# Mutating a minibinder against a Natronoarchaeum MarR family protein

Target, a MarR family protein from Natronoarchaeum: MDGDPVEVALELLRALEHEELSVADAVDRIETVTTHPATTREILDTAEKRGIIEREDGIIRPQGRTYVSFESQVVQKEGEFECRRCGAGLSTGHFIRFDAGDLGPFGSSCIRKVTGRD

Starting binder: SRRERRERYARQDIEFIERRMRRFRAAEYTEEQVQELIDYYEHLFELFIKNPKVGELGREFVEELKRAREEARRRQ

A model of the two together, with the target as the first chain:
């Protein structure tokens, strides 16, 4: 994953299709970009400040509506990968192209879970 | 229902904290890394996680982190 992790995570959060998420689920998505605690905190604070998410009584509500086009933004590559969400070994990695950088690899099931497309 | 959704979210947050407690106990961290975890989890529980049962477990985790930090300081 290249690029500024804060901006990649903000683009991911703008792209979430979930109507609402637990805090745990929101952090799960951010941690596919970065696991660094200070950066995760910055992403959450910045996302709220920019209106990308709203928080209400321990619930996160994505506000962005800039959903991933799986046809044009998801690139599949053959190789040996580990899924960034679950750590499983993959022979095909799915990568999401964001303006700020690419995010991946994911397995086919995890990319749907992360984006809320499942 | 709204109540069922909130209970599910609270359960997910509890499981999240429990996983992080296990991860912390299973690994070695420097004093600086423990302080970064303290700062992060205090912030998270102060602003984002508001359910009282989740908050109670979260405060317990933060106290565990603080004890680990103090133990590391005493060994120096």

All structures and binding changes described here were computed, not measured.

## Y9->K, R20->G, K50->Q

In binder helix 1, Y9 hydrogen-bonded to target E20 and R20 formed a salt bridge with target E31; loop residue K50 grazed target D57 and G58. The predicted interface after these mutations was plausibly less stable, so the starting design remained the current lead. Q50 reached the backbone of target D57, which probably did not repay the lost hydrogen bond and salt bridge.

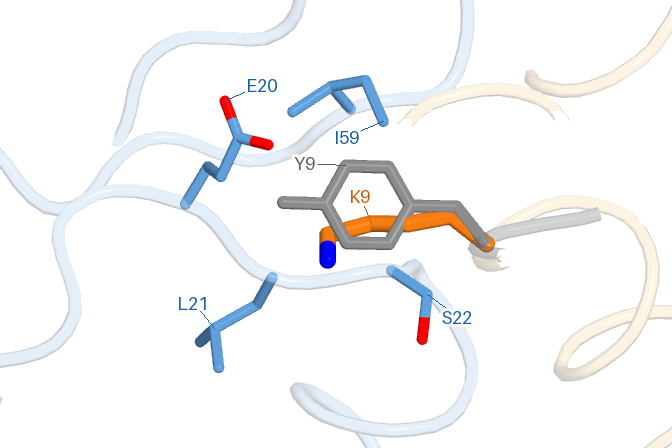
Y9->K, with the old side chain gray, the new one orange, and target E20, L21, S22 and I59 blue. The close-ups each come from a single predicted structure, whose polar contacts are dashed; the discussion ignores those that don't recur across predictions.

## E36->N, Y40->V, F48->Q

In binder helix 2, E36 brushed target P37, while Y40 lay against target P37, T40 and R41. Loop residue F48 nestled among target V23, L44, R55 and I60. The mutations were expected to weaken binding greatly. No reliable complex emerged, perhaps because two large packing side chains went at once.

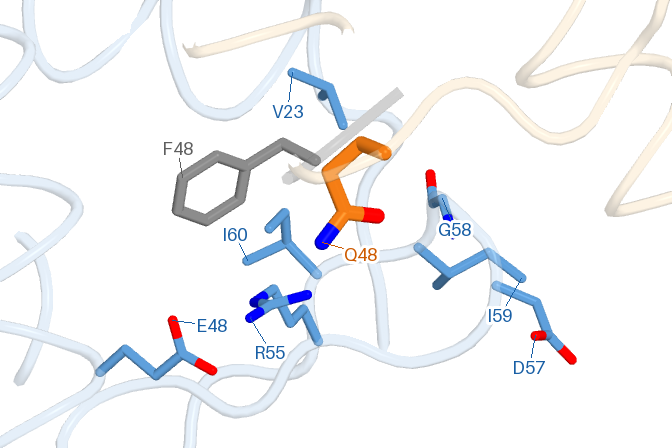
F48->Q overlaid on the earlier pose, near target V23, R55 and I60.

## D13->K, D39->E, L44->N

Binder D13, in helix 1, hydrogen-bonded to the backbone of target A24; in helix 2, D39 skimmed target R41 and L44 met target V23. This mutant was predicted to bind far less avidly than the current lead. It could not be placed with confidence. Lysine may suit that backbone poorly, and asparagine is a poor partner for valine.

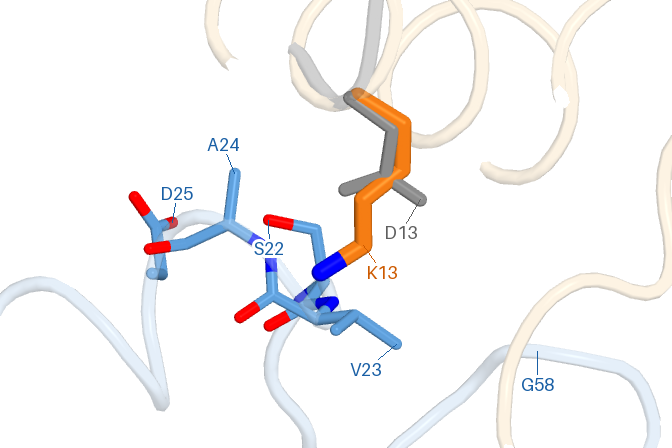
D13->K overlaid on the earlier pose, near target V23, A24 and D25.

## Q12->T, Y40->L, K50->A

Binder Q12, in helix 1, hydrogen-bonded to target S22, Y40 covered target P37, T40 and R41, and K50 made only glancing contact. These mutations were likely a wash and were not kept. T12 lost the hydrogen bond, while binder F48 gained a backbone bond to target G58. L40 retained the tyrosine's partners, suggesting that a ring was unnecessary there.

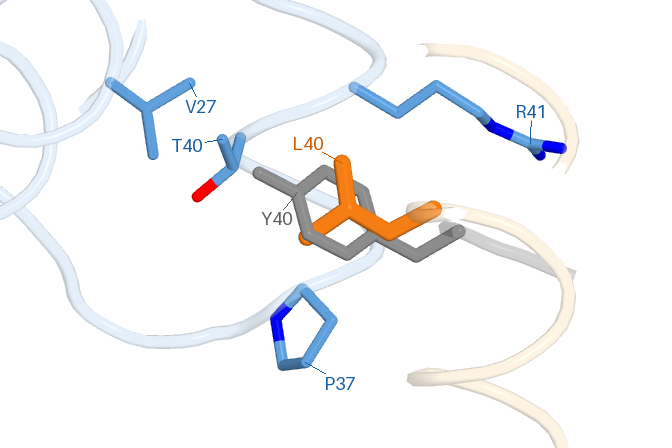
Y40->L beside target V27, P37, T40 and R41.

## D13->R, Y40->N, L47->Y

Binder D13 had engaged target A24, Y40 the patch around target P37, and the loop backbone at L47 target R55. In the model, this mutant behaved as a severely compromised binder. No dependable arrangement was found, possibly because position 13 lost its hydrogen-bond acceptor and position 40 its nonpolar bulk.

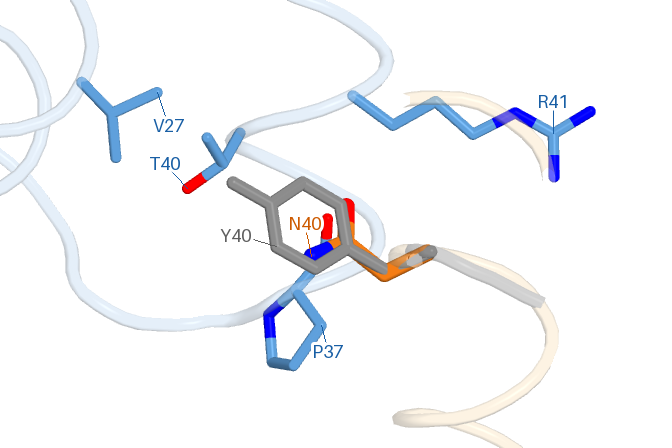
Y40->N overlaid on the earlier pose, near target P37, T40 and R41.

## R5->N, F16->A, F48->V

In binder helix 1, R5 paired with target E20 and F16 rested on target A24 and V27; F48 sat against target V23 and its neighbors. By prediction, this mutant should bind far less avidly than the current lead. Its placement was uncertain. Shrinking both phenylalanines probably removed too much hydrophobic surface.

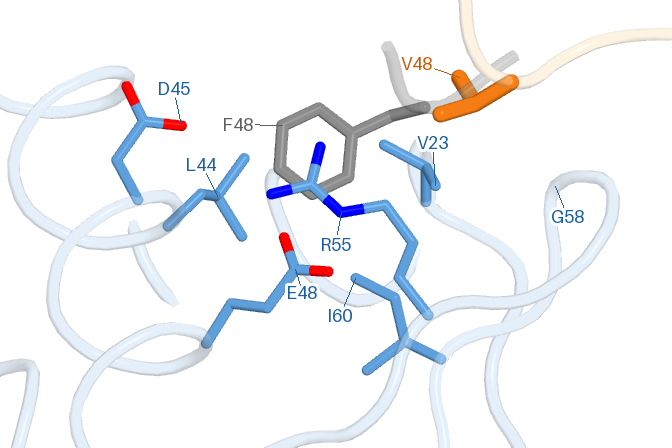
F48->V among target V23, L44, R55 and I60.

## R5->N, R6->H, D13->F

Binder R5 and R6 formed salt bridges with target E20 and D57, respectively, and D13 bonded to target A24. The modelled interface afterward was plausibly much less stable. H6 still touched target I59 and F13 met target V23, but this packing apparently could not replace the lost polar interactions.

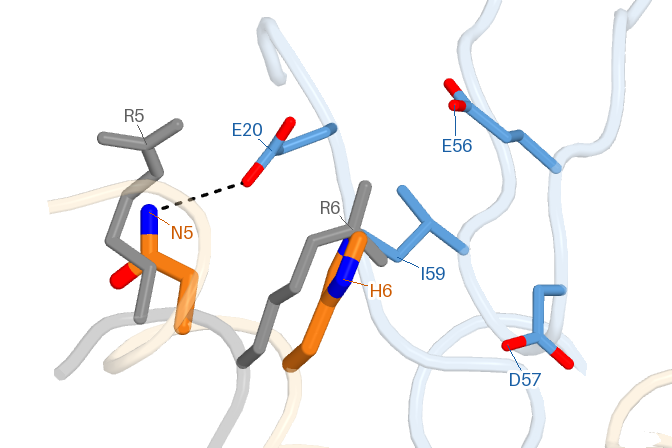
R6->H and R5->N near target E20, E56, D57 and I59.

## R20->Q, Y40->H, F48->Y

Binder R20 had paired with target E31, while Y40 and F48 covered the patches around target P37 and V23. The mutations were expected to weaken binding sharply. Q20 lost the salt bridge, H40 lost target R41, and Y48 kept only target V23. Even modest substitutions seemed costly in combination.

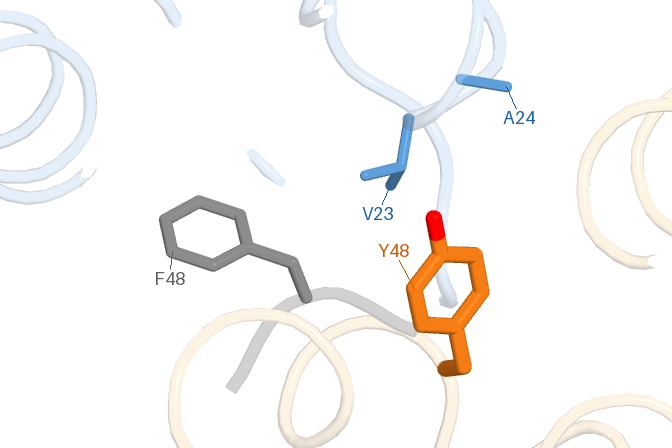
F48->Y near target V23 and A24, with the old binder overlaid on the new pose.

## D13->L, H43->Q, I49->L

Binder D13 bonded to target A24, helix 2 residue H43 engaged target R41 and D45, and loop residue I49 touched target V23. This mutant was predicted to bind much less avidly than the current lead. No trustworthy complex resulted; leucine's inability to form side-chain hydrogen bonds at position 13 may have contributed.

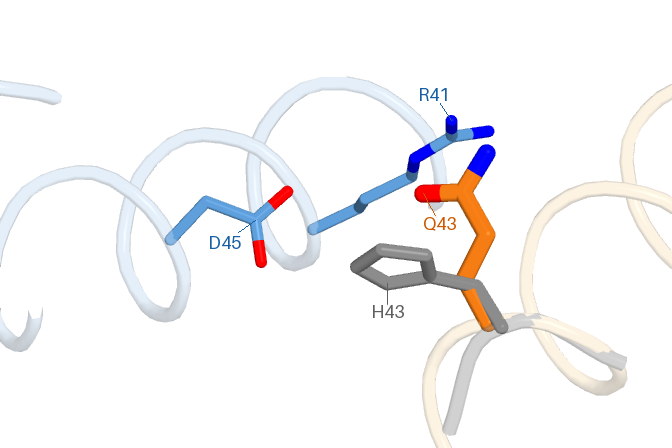
H43->Q overlaid on the earlier pose, near target R41 and D45.

## D13->N, E36->D, E46->G

Binder D13 bonded to the backbone of target A24, E36 brushed target H36 and P37, and loop residue E46 had no lasting contact. The mutations were likely an improvement, and all three were carried into the current lead.

N13 hydrogen-bonded to the backbones of target V23, A24 and G58. Unlike aspartate, asparagine can both donate and accept hydrogen bonds, which may have let it bridge the target's helix and loop. D36 stayed peripheral and G46 made no lasting contact. Elsewhere, binder D39 gained target R41, the H43 backbone bonded to target R55, and F45 replaced F48 against target V23. No single mutation could be credited.

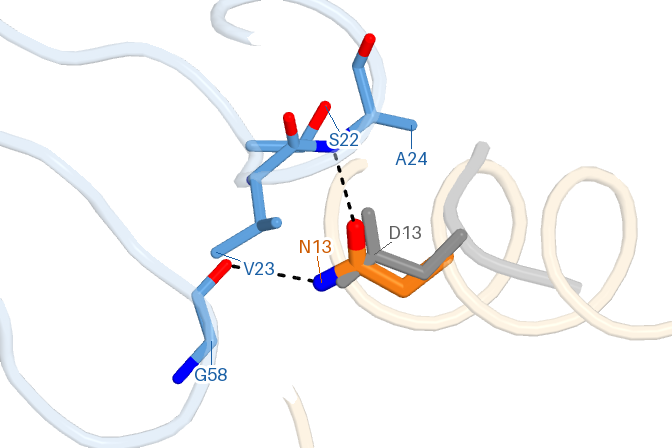
D13->N beside target S22, V23, A24 and G58.

## H43->N, L44->P, I49->Y

In the current lead, H43 engaged target R41, D45 and R55, L44 met target V23 and V27, and I49 touched target D57. The predicted interface after mutation was plausibly far less stable. No convincing pose appeared, perhaps because proline disrupted helix 2.

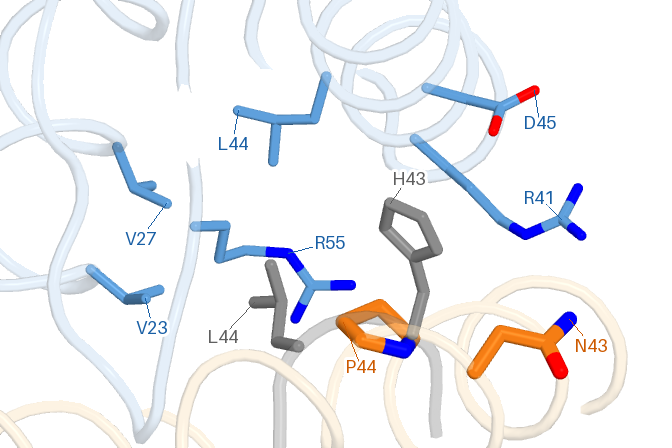
H43->N and L44->P overlaid on the earlier pose, near target V23, V27, R41, D45 and R55.

## Q12->E, N13->D, G58->L

Binder Q12 bonded to target S22 and N13 bridged the target backbones; the binder's own G58, in helix 3, had no lasting contact. The mutations were expected to weaken binding substantially. E12 kept its bond but sat near target D25, probably causing repulsion, and D13 lost target G58. Binder L58 stayed off the interface.

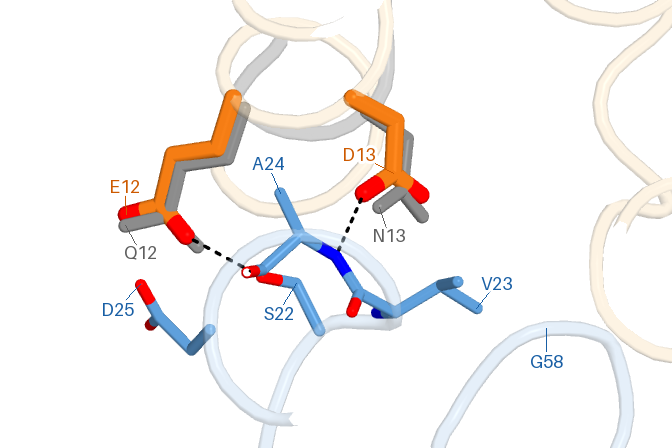
N13->D and Q12->E near target S22, V23, A24, D25 and G58.

## N13->G, L44->I, F45->I

Binder N13 supplied the backbone bridge, while L44 and F45 in helix 2 pressed against target V23. This mutant was predicted to bind far less avidly than the current lead. All three positions largely lost contact, and new salt bridges from binder R19 and R20 to target D28 apparently did not compensate. Isoleucine's shape may have fitted poorly despite its hydrophobicity.

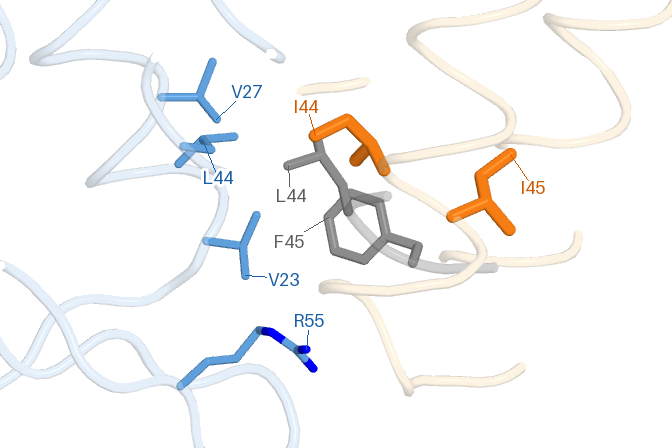
L44->I and F45->I near target V23, V27, L44 and R55.

## N13->D, H43->L, G58->L

Binder N13 bonded to target V23, A24 and G58, H43 engaged target R41, D45 and R55, and binder G58 had no stable partner. This mutant behaved computationally as a badly compromised binder. The pose shifted, D13 again lost target G58, and L43 met only target P37 and R41. Lost hydrogen bonds may explain this, although G58->L accompanied both returns to aspartate and could have disturbed the fold.

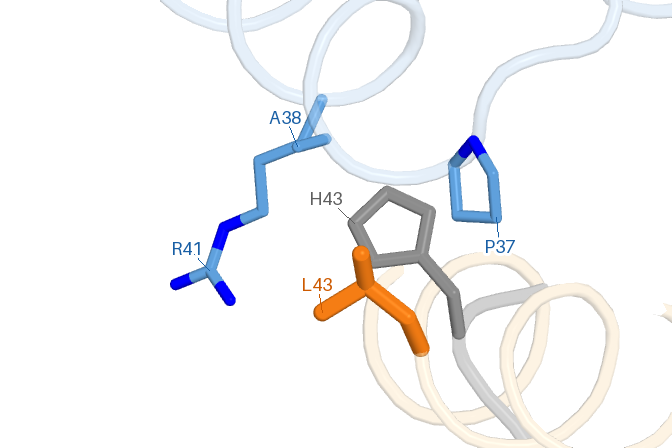
H43->L near target P37, A38 and R41, with the old binder overlaid on the new pose.

## Y9->N, D39->E, N51->Q

Binder Y9 spanned target E20, L21, S22 and I59, D39 touched target R41, and the loop backbone at N51 bonded to target D57. According to the model, this mutant should bind much less avidly than the current lead. N9 lost target E20 and L21, E39 only grazed target R41, and Q51 still bonded to target D57. Asparagine was probably too small to replace tyrosine.

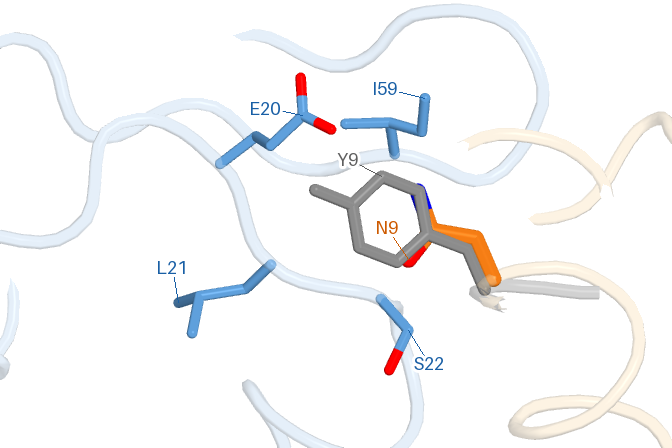
Y9->N beside target E20, L21, S22 and I59.

## Q12->A, H43->Q, L44->R

Binder Q12 bonded to target S22, H43 engaged target R41, D45 and R55, and L44 covered target V23 and V27. The mutations were likely a major setback. The mutant could not be positioned reliably, perhaps because arginine brought a charge against the valines.

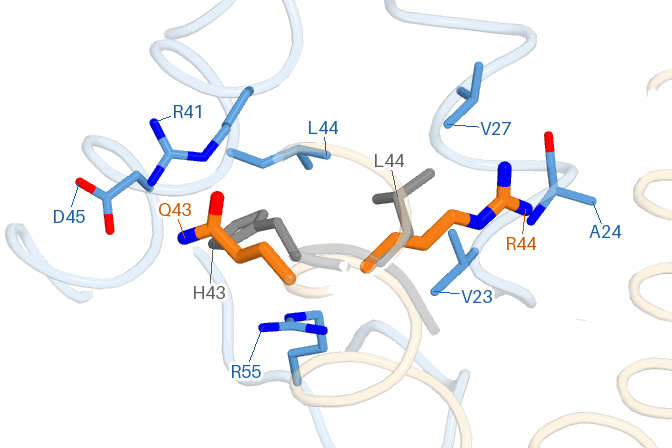
H43->Q and L44->R overlaid on the earlier pose, near target V23, V27, R41, D45 and R55.

## Y40->L, L47->F, F48->M

Binder Y40 lay against target P37, T40 and R41; in the loop, L47 now had no lasting contact and F48 merely brushed target D57. In the model, this mutant behaved as an improved binder, and all three mutations were kept.

L40 preserved the tyrosine's contacts, while F47 and M48 remained peripheral. Binder D36 settled against target A38 and H43 bonded to target E48, but H43 lost target D45 and D39 lost target R41. These contacts did not clearly explain the gain, and Y40->L had earlier belonged to a neutral mutant.

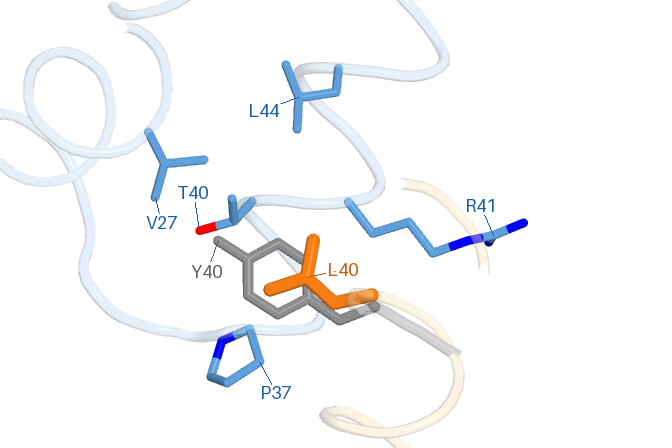
Y40->L among target V27, P37, T40, R41 and L44.

## The final design and what the predictions favor

The best design carried D13->N, E36->D, Y40->L, E46->G, L47->F and F48->M, and was predicted to bind better than the start: SRRERRERYARQNIEFIERRMRRFRAAEYTEEQVQDLIDLYEHLFGFMIKNPKVGELGREFVEELKRAREEARRRQ

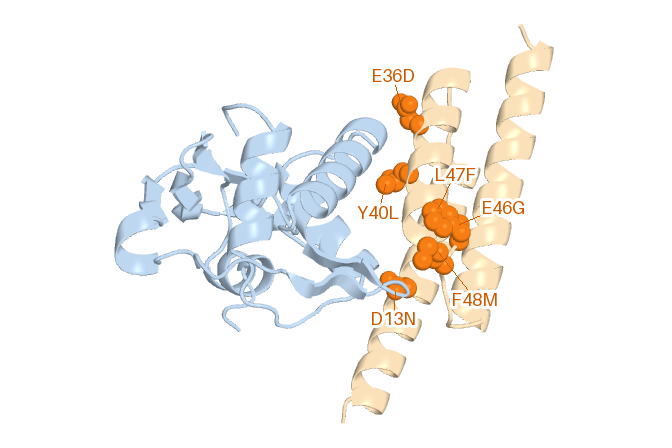
The final complex, with the target pale blue, the binder pale orange and the changed side chains as orange spheres.

Because mutations came in groups, these preferences are inferences. On binder helix 1, the predictions favored asparagine at 13 for the backbones of target V23, A24 and G58, tyrosine at 9 across target E20 to S22, neutral glutamine at 12, and phenylalanine at 16 against target A24 and V27. Arginines at 5, 6 and 20 complemented acidic target E20, E56, D57 and E31.

On binder helix 2, they favored leucine or tyrosine at 40, histidine at 43 for target R41, E48 and R55, and L44 and F45 against target V23. Binder loop residues 49 to 51 held target D57. Mutants fared poorly when they put a positive or hydrophobic side chain at 13, shrank Y9 or F16, removed the arginine salt bridges, placed an acid near target D25, or replaced binder L44.